The target, a putative pyridoxamine 5'-phosphate oxidase domain-containing protein from Rhodoplanes serenus (possibly one domain of it): MQSFDEVVAEFLSRPKLMLHQPKWQQKAHPDFAAAGAKVVVSGSNAIVGRLVMTAHVLRVPRKYGFALIFRGKRVFALDVNPGRSHRNLLTKGAVSETHWQCWPAMEAEADGRDLMFAGWLNCFLLRARISGRFPIKPPPHRGQGVQLRLFNGD

The starting binder, a minibinder of 64 residues: MKLTEKEKRKIIIKELKAKGITDEEIAAVFEEFKDKDADEIYSDLLPYLENKEDLKAFVKSLMQ

Predicted starting complex, target first:
Amino acid sequence: MQSFDEVVAEFLSRPKLMLHQPKWQQKAHPDFAAAGAKVVVSGSNAIVGRLVMTAHVLRVPRKYGFALIFRGKRVFALDVNPGRSHRNLLTKGAVSETHWQCWPAMEAEADGRDLMFAGWLNCFLLRARISGRFPIKPPPHRGQGVQLRLFNGD
Amino acid sequence: MKLTEKEKRKIIIKELKAKGITDEEIAAVFEEFKDKDADEIYSDLLPYLENKEDLKAFVKSLMQ
Repeated sequence: MQSFDEVVAEFLSRPKLMLHQPKWQQKAHPDFAAAGAKVVVSGSNAIVGRLVMTAHVLRVPRKYGFALIFRGKRVFALDVNPGRSHRNLLTKGAVSETHWQCWPAMEAEADGRDLMFAGWLNCFLLRARISGRFPIKPPPHRGQGVQLRLFNGD
Repeated sequence: MKLTEKEKRKIIIKELKAKGITDEEIAAVFEEFKDKDADEIYSDLLPYLENKEDLKAFVKSLMQ
């Protein structure tokens, strides 16, 4: 009989198929959105998990994350949290808090790369061994900044 | 649309209750995250809020 840690290790190590397109939905908390999809281990419909993506819709710089949920546990995750450079200039400068966590330890492994959503998504899907043919849109953003227009009725 | 800390916590409580989480369990959630503000708490809960059974499993683990 396998332990839970052994079952999780098997789930994480095997190729997985995303079963439908994740679609961003506004949540009850107005500053957050989430998207998700069921994933299954390739060749087995009995080994099921969930991909969940979450995002703060107002933060600048963008804050969002990716997680695999398996049997009610968050077993693999990437939290994208670029530093608050304009708030941290006087103390230490900008320090990214972007990190990975993996079951069983779930200890934060820092990742200092400066990637866009699509870059982080690709990294997550590769490490999680998730494939699928569904386009995944970036999280919505309702920022308060001025939107630049390249024309103005000129 | 600027919500106070108190208003954000009410949203969390309401959503947890809607998914069948008891008052005692909600107290355990806020105790677990006592050093976090409401945005951080909601962000940490959100992956579980997407599935009632996952949420119940997470909350049960906090009661231990």

The site on the target combines strand residues F32, A34, R50, V52, T54, I69, K73 and R74 with loop residues K27 to D31, R71 and G72. It mixes nonpolar patches with positively charged side chains. Every structure and binding effect here is predicted by computation, and none is measured. Each candidate makes replacements in the baseline, the best design so far, and is compared with it.

## Candidate 1

Binder Y48, in helix 3, only grazes the target's G72 and R74. What does Y48->R do?

Prediction: The candidate is a far poorer predicted binder, with no reliable placement on the target. Arginine probably suffers from bringing positive charge near R74, and the lost ring may also have supported the binder's fold.

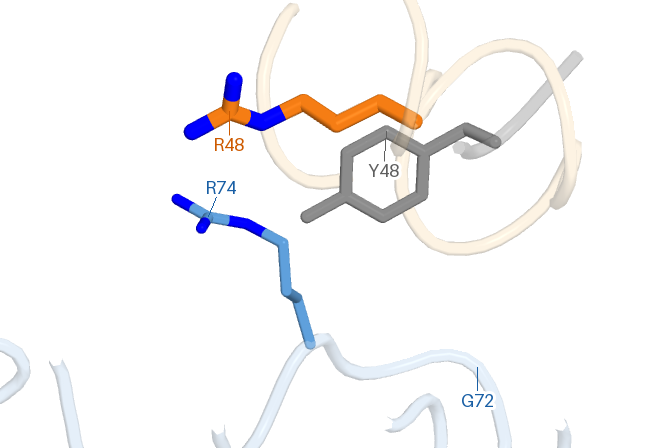
Y48->R beside target G72 and R74, with the old side chain gray, the new one orange and target residues blue. Here and below, any dashes link polar atoms that lie close in one sampled model; the text goes by what most predictions agree on, which may be fewer bonds.

## Candidate 2

Binder E15 in helix 1 brushes target A28, while L46 in helix 3 rests on K27, F32, A34 and T54. In helix 4, D54 forms a salt bridge with target R50, lies against I69 and G72, and hydrogen-bonds to the G72 backbone. How do E15->H, L46->S and D54->N fare together?

Prediction: They make a much poorer predicted binder that finds no dependable pose. Losing leucine's nonpolar surface or aspartate's charge could explain it, but the effects cannot be separated.

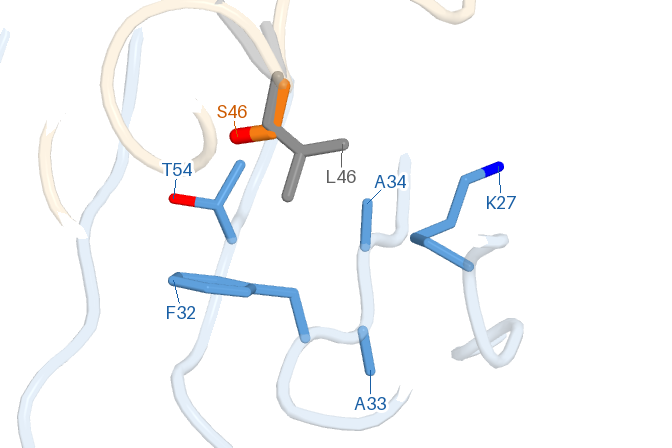
L46->S, overlaid on the baseline's pose, with target K27, F32, A34 and T54.

## Candidate 3

Binder N51, in the loop after helix 3, leans on target R50. What follows from N51->D?

Prediction: This is a better predicted binder and becomes the baseline. D51 keeps the contact and adds a salt bridge to R50, likely because it offers a negative charge in nearly the same shape. Binder P47 also gains contact with target I69, and Y48 with G72 and K73.

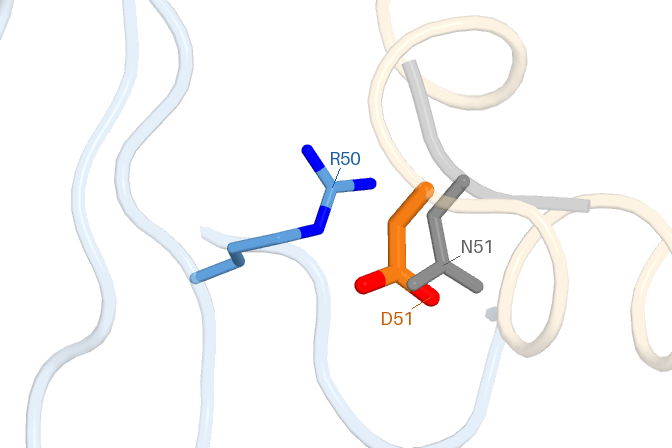
N51->D next to target R50.

## Candidate 4

Along helix 3, binder D39 hydrogen-bonds to target H29 near the like-charged D31, L46 covers the patch around F32, and E50 pairs with K27 and touches A34. What happens with D39->T, L46->N and E50->K?

Prediction: The result is a far poorer predicted binder, and its position is uncertain. Asparagine puts a polar group on a largely nonpolar patch, and lysine faces target K27 with the same charge. Either may contribute.

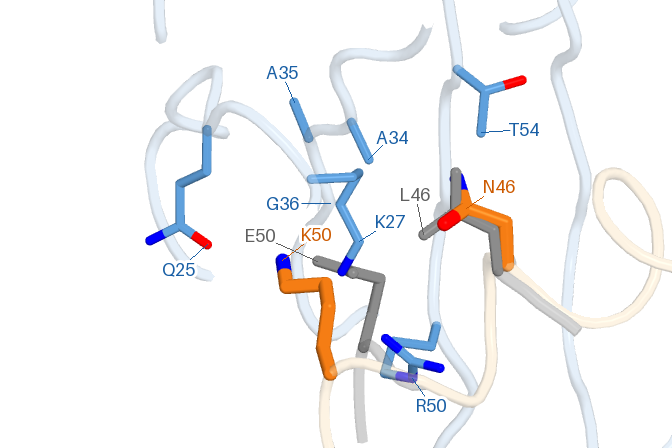
L46->N and E50->K among target residues including K27, A34, R50 and T54.

## Candidate 5

Binder A18 in helix 1 and D35 in a loop make no lasting target contact, whereas D54 holds R50 and the G72 backbone. Where do A18->S, D35->N and D54->E lead?

Prediction: They give a much poorer predicted binder without a trustworthy pose. Glutamate keeps the charge but is longer, so a misfit at 54 is plausible, though the other replacements could affect the fold.

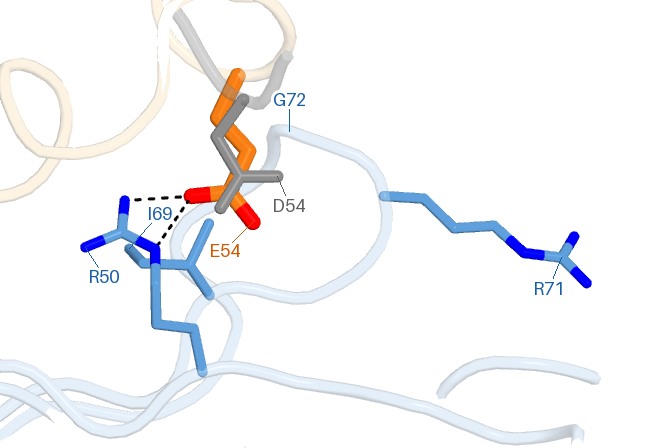
D54->E with target R50, I69, R71 and G72.

## Candidate 6

Binder Y42 in helix 3 lies against target K27, H29 and F32. Y48 now meets I69, G72 and K73 and hydrogen-bonds to the R74 backbone, while F58 in helix 4 skims G72. What comes of Y42->M, Y48->M and F58->H?

Prediction: A poorer predicted binder emerges. H58 gains a hydrogen bond to the G72 backbone, but M42 loses K27, M48 loses K73 and R74, and the binder's hold on A28 and H29 loosens. Flexible methionines may be weak substitutes for flat rings.

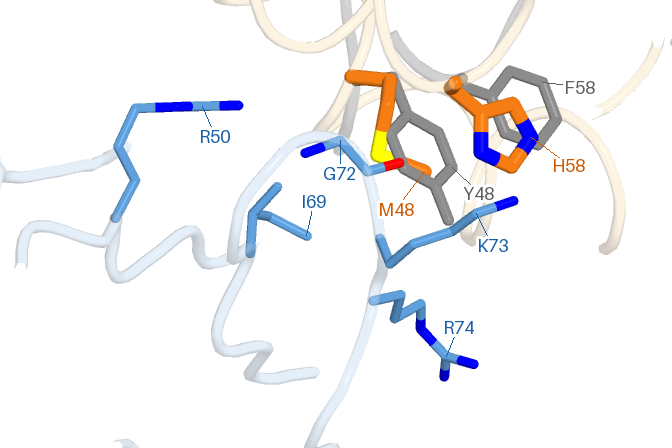
Y48->M and F58->H near target I69, G72, K73 and R74.

## Candidate 7

Binder K8 in helix 1 presses on target H29, D39 hydrogen-bonds to H29 close to D31, and A57 in helix 4 hardly reaches R71 and G72. How does the set K8->S, D39->A and A57->Q compare?

Prediction: It is a better predicted binder, and all three replacements enter the baseline. S8 now hydrogen-bonds to H29, while A39 and Q57 make only faint contact. Binder Y42 gains a hydrogen bond to the A28 backbone, and Y48 loses its bond to R74. The gain may come from removing a negative charge near D31 while still giving H29 a partner.

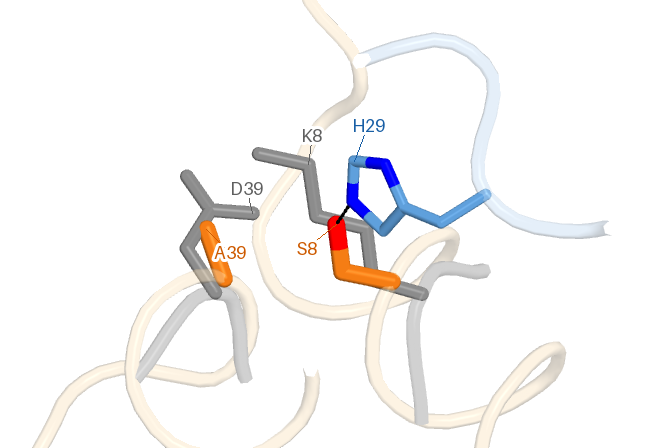
D39->A and K8->S around target H29.

## Candidate 8

Binder E32, in helix 2, has no consistent contact with the target. Does E32->Y matter?

Prediction: The candidate is about as good a predicted binder, so the baseline stays. Y32 also remains clear of the target, which probably explains the indifference, although binder L46 loses contact with target F32.

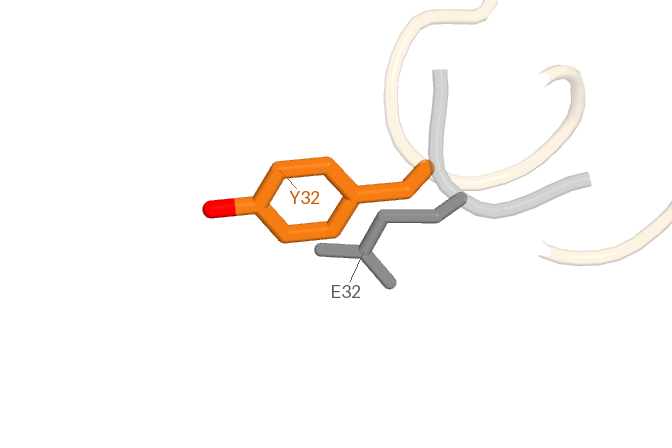
E32->Y, with no target residue close enough to draw.

## Candidate 9

Binder F58 sits at the fringe of the interface, just brushing target G72. What is the effect of F58->N?

Prediction: It makes a poorer predicted binder. N58 hydrogen-bonds to the G72 backbone, as H58 did, but binder Y42 loses its bond to A28 and E50 its contact with A34. Phenylalanine may support the binder's own packing in a way that a new hydrogen bond cannot repay.

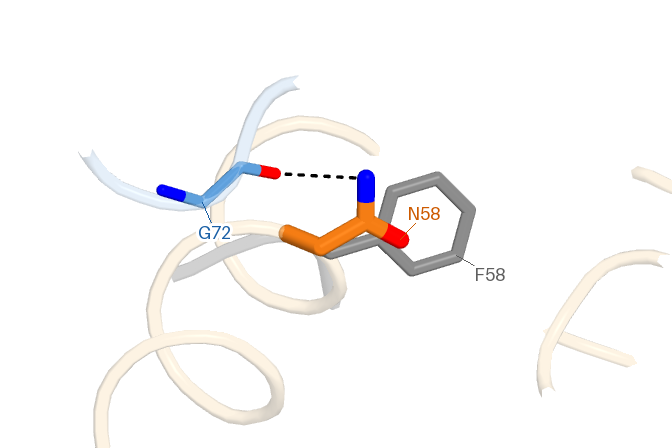
F58->N beside target G72.

## Candidate 10

Binder Y42 lies on target K27, H29 and F32 and hydrogen-bonds to the A28 backbone. What happens when Y42->F removes its hydroxyl?

Prediction: This is a comparable predicted binder, and the baseline keeps tyrosine. F42 touches the same side chains without the hydrogen bond, suggesting that the ring does most of the work. Binder D51 also loses its salt bridge, with no clear net cost.

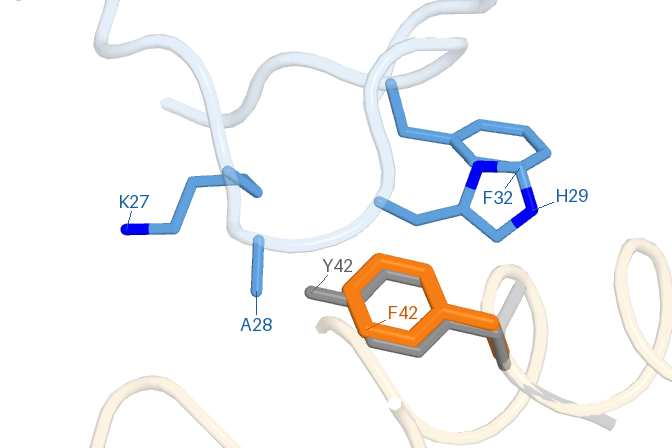
Y42->F with target K27, A28, H29 and F32.

## Candidate 11

Binder L3, in the opening loop, touches target H29 and P30. L46 sits on K27, F32, A34 and T54, and D51 pairs with R50. What do L3->Y, L46->M and D51->E bring?

Prediction: Together they yield a far poorer predicted binder. Y3 keeps leucine's contacts, E51 touches R50 without a salt bridge, and both M46 and binder E50 lose target A34. The larger side chains may fit less well, but these modest contact changes do not explain so large a drop.

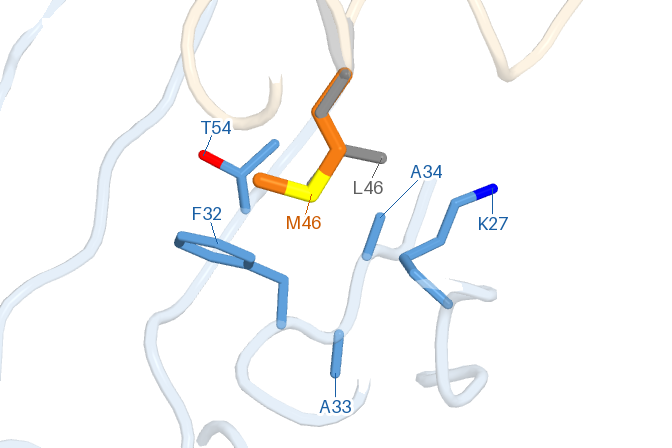
L46->M against target K27, F32, A34 and T54.

## Candidate 12

Binder I11 in helix 1 contacts target A28 and H29, A39 lightly touches H29 and F32, and D51 pairs with R50. How do I11->L, A39->V and D51->F turn out?

Prediction: The candidate is a poorer predicted binder. L11 keeps its partners, V39 meets F32, and F51 spreads over G36, A37, K38, R50 and V52. Binder E53 now pairs with R50, but P47 loses its backbone hydrogen bond to R50 and its contact with I69, and Y42 loses its bond to A28. The bulky ring may shift helix 3.

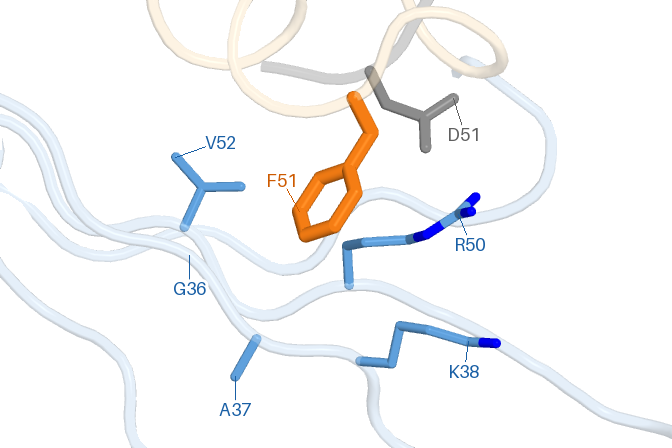
D51->F with target G36, A37, K38, R50 and V52.

## Candidate 13

Binder S43 in helix 3 rests on target F32, L46 spans K27, F32, A34 and T54, and Q57 skims R71 and G72. What results from S43->G, L46->V and Q57->A?

Prediction: A better predicted binder results and becomes the baseline, with position 57 back to alanine. G43 and A57 hardly touch the target, and V46 keeps only T54. Binder E15 gains a salt bridge to K27, while D51 loses its bridge to R50 and P47 its contact with T54. Smaller side chains may let helix 3 settle more comfortably, though no single replacement can be credited.

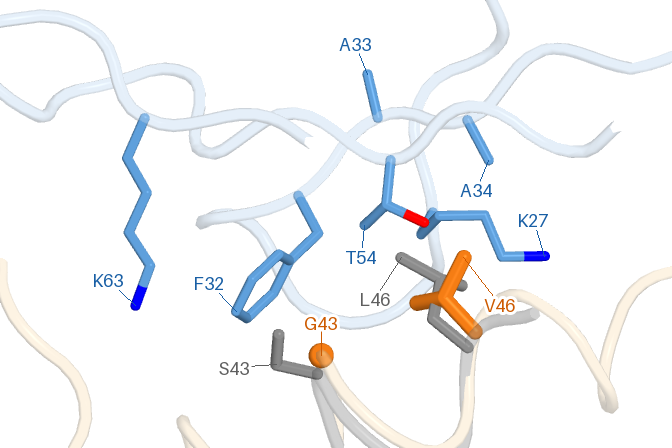
L46->V and S43->G near target K27, F32, A34 and T54.

## Candidate 14

Binder Y48 now lightly borders target R50, I69 and G72 to R74. D51 leans on R50, and D54 bonds to R50 and the G72 backbone. What about Y48->L, D51->Q and D54->E?

Prediction: This combination is a much poorer predicted binder. L48 only grazes G72, and Q51 still touches R50. E54 stays on I69 and G72 but forms neither of aspartate's bonds, and binder P47 and E15 lose their bonds to R50 and K27. As in candidate 5, glutamate may be too long, though it is again not tested alone.

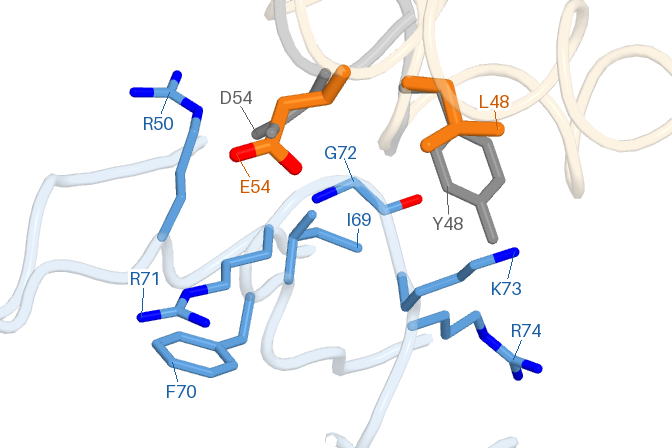
D54->E and Y48->L with target R50, I69, G72, K73 and R74.

## Candidate 15

Binder I11 contacts target A28 and H29, and E50 pairs with K27. P47 in helix 3 lies on V52 and I69, its backbone hydrogen-bonded to target R50. What changes with I11->L, P47->I and E50->A?

Prediction: They produce a poorer predicted binder. L11 and I47 keep the old contacts, I47 adds R74, and binder D51 regains its salt bridge. However, neither A50 nor E15 pairs with K27, and Y42 loses its bond to A28. Those losses, or the loss of proline's rigidity, might be responsible.

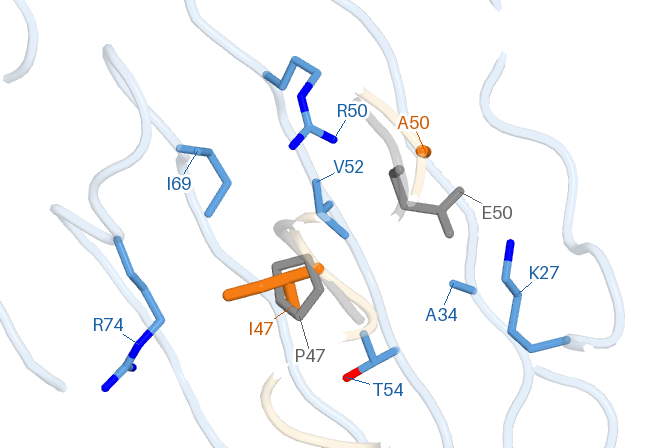
P47->I and E50->A with target K27, R50, V52, I69 and R74.

## Candidate 16

Binder Y42 still sits against target K27, H29 and F32, bonded to the A28 backbone. How does Y42->E fare there?

Prediction: It is a far poorer predicted binder, with no convincing pose. Glutamate could in principle pair with K27, but it lacks the broad, flat surface that tyrosine and phenylalanine offer, which is the likely problem.

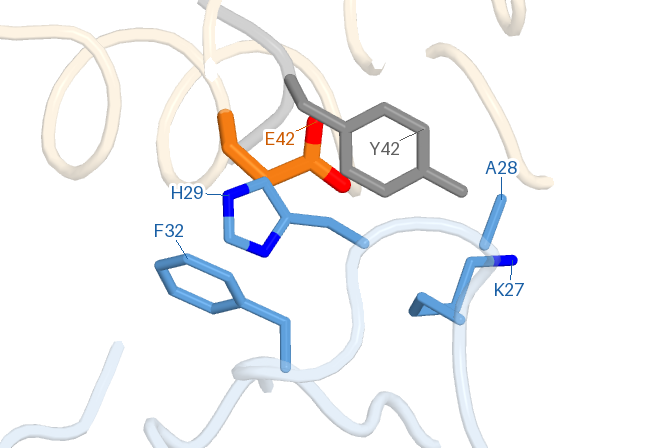
Y42->E with target K27, A28, H29 and F32.

## Candidate 17

Binder E50 lies against target K27 and forms a salt bridge with it. What does E50->G do?

Prediction: The candidate is neither a better nor a poorer predicted binder to any clear degree, and the baseline stands. G50 only brushes target R50, and E15 also loses its bridge to K27. These pairings therefore seem dispensable, which points to positions 11 or 47 as the likelier cost in candidate 15.

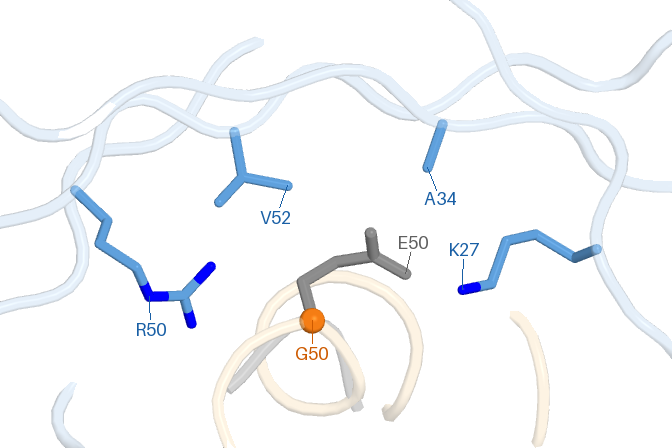
E50->G near target K27, A34, R50 and V52.

## Candidate 18

Binder L3 touches target H29 and P30, E15 pairs with K27, and Y42 lies among K27, H29 and F32. What is the outcome of L3->I, E15->D and Y42->W?

Prediction: They give a much poorer predicted binder that cannot be placed reliably. Tryptophan may be too large for a spot that accepts tyrosine or phenylalanine, but the other replacements could share the cost.

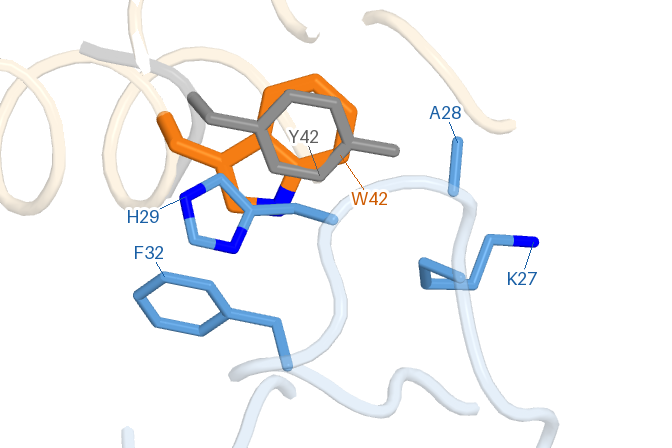
Y42->W with target K27, A28, H29 and F32.

## The resulting design

Candidate 13 is the best overall, a far better predicted binder than the start, with a confidently modelled interface. It carries K8->S, D39->A, S43->G, L46->V and N51->D.

Its sequence: MKLTEKESRKIIIKELKAKGITDEEIAAVFEEFKDKDAAEIYGDLVPYLEDKEDLKAFVKSLMQ

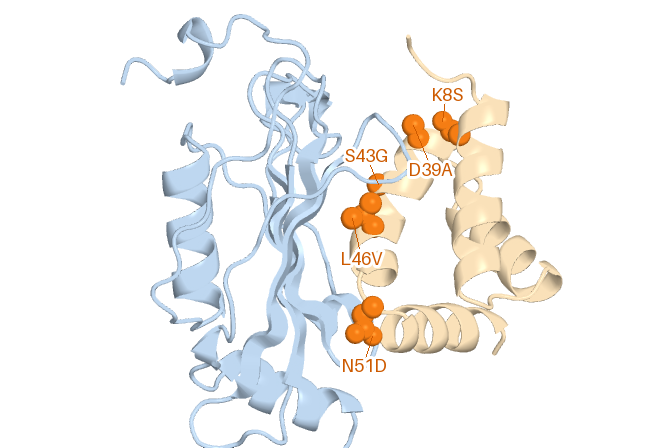
The whole final complex, with the target pale blue, the binder pale orange and side chains that differ from the start as orange spheres.

## What this target wants

Around the target's K27 to F32, the predictions favor tyrosine or phenylalanine at binder position 42, flanked by nonpolar L3 and I11, with S8 hydrogen-bonding to H29. They also favor small residues at 39, 43 and 46, with valine on target T54, although these were only tested in groups.

Around the target's R50, I69 and G72, they favor aspartate at binder position 51, even though its salt bridge comes and goes. They also favor keeping D54 and P47, which both bond to R50, since every candidate that replaced either fell behind, always with other changes present. Binder S61 adds a hydrogen bond to target K73. The rings of Y48 and F58 appear worth keeping despite their light contact, while binder positions 32 and 50 show some freedom.

The predictions argue against glutamate at 42, arginine at 48 and asparagine at 58 and, less directly, against polar residues at 46 or longer side chains at 51 and 54. On this target, extra contacts alone do not make a better predicted binder.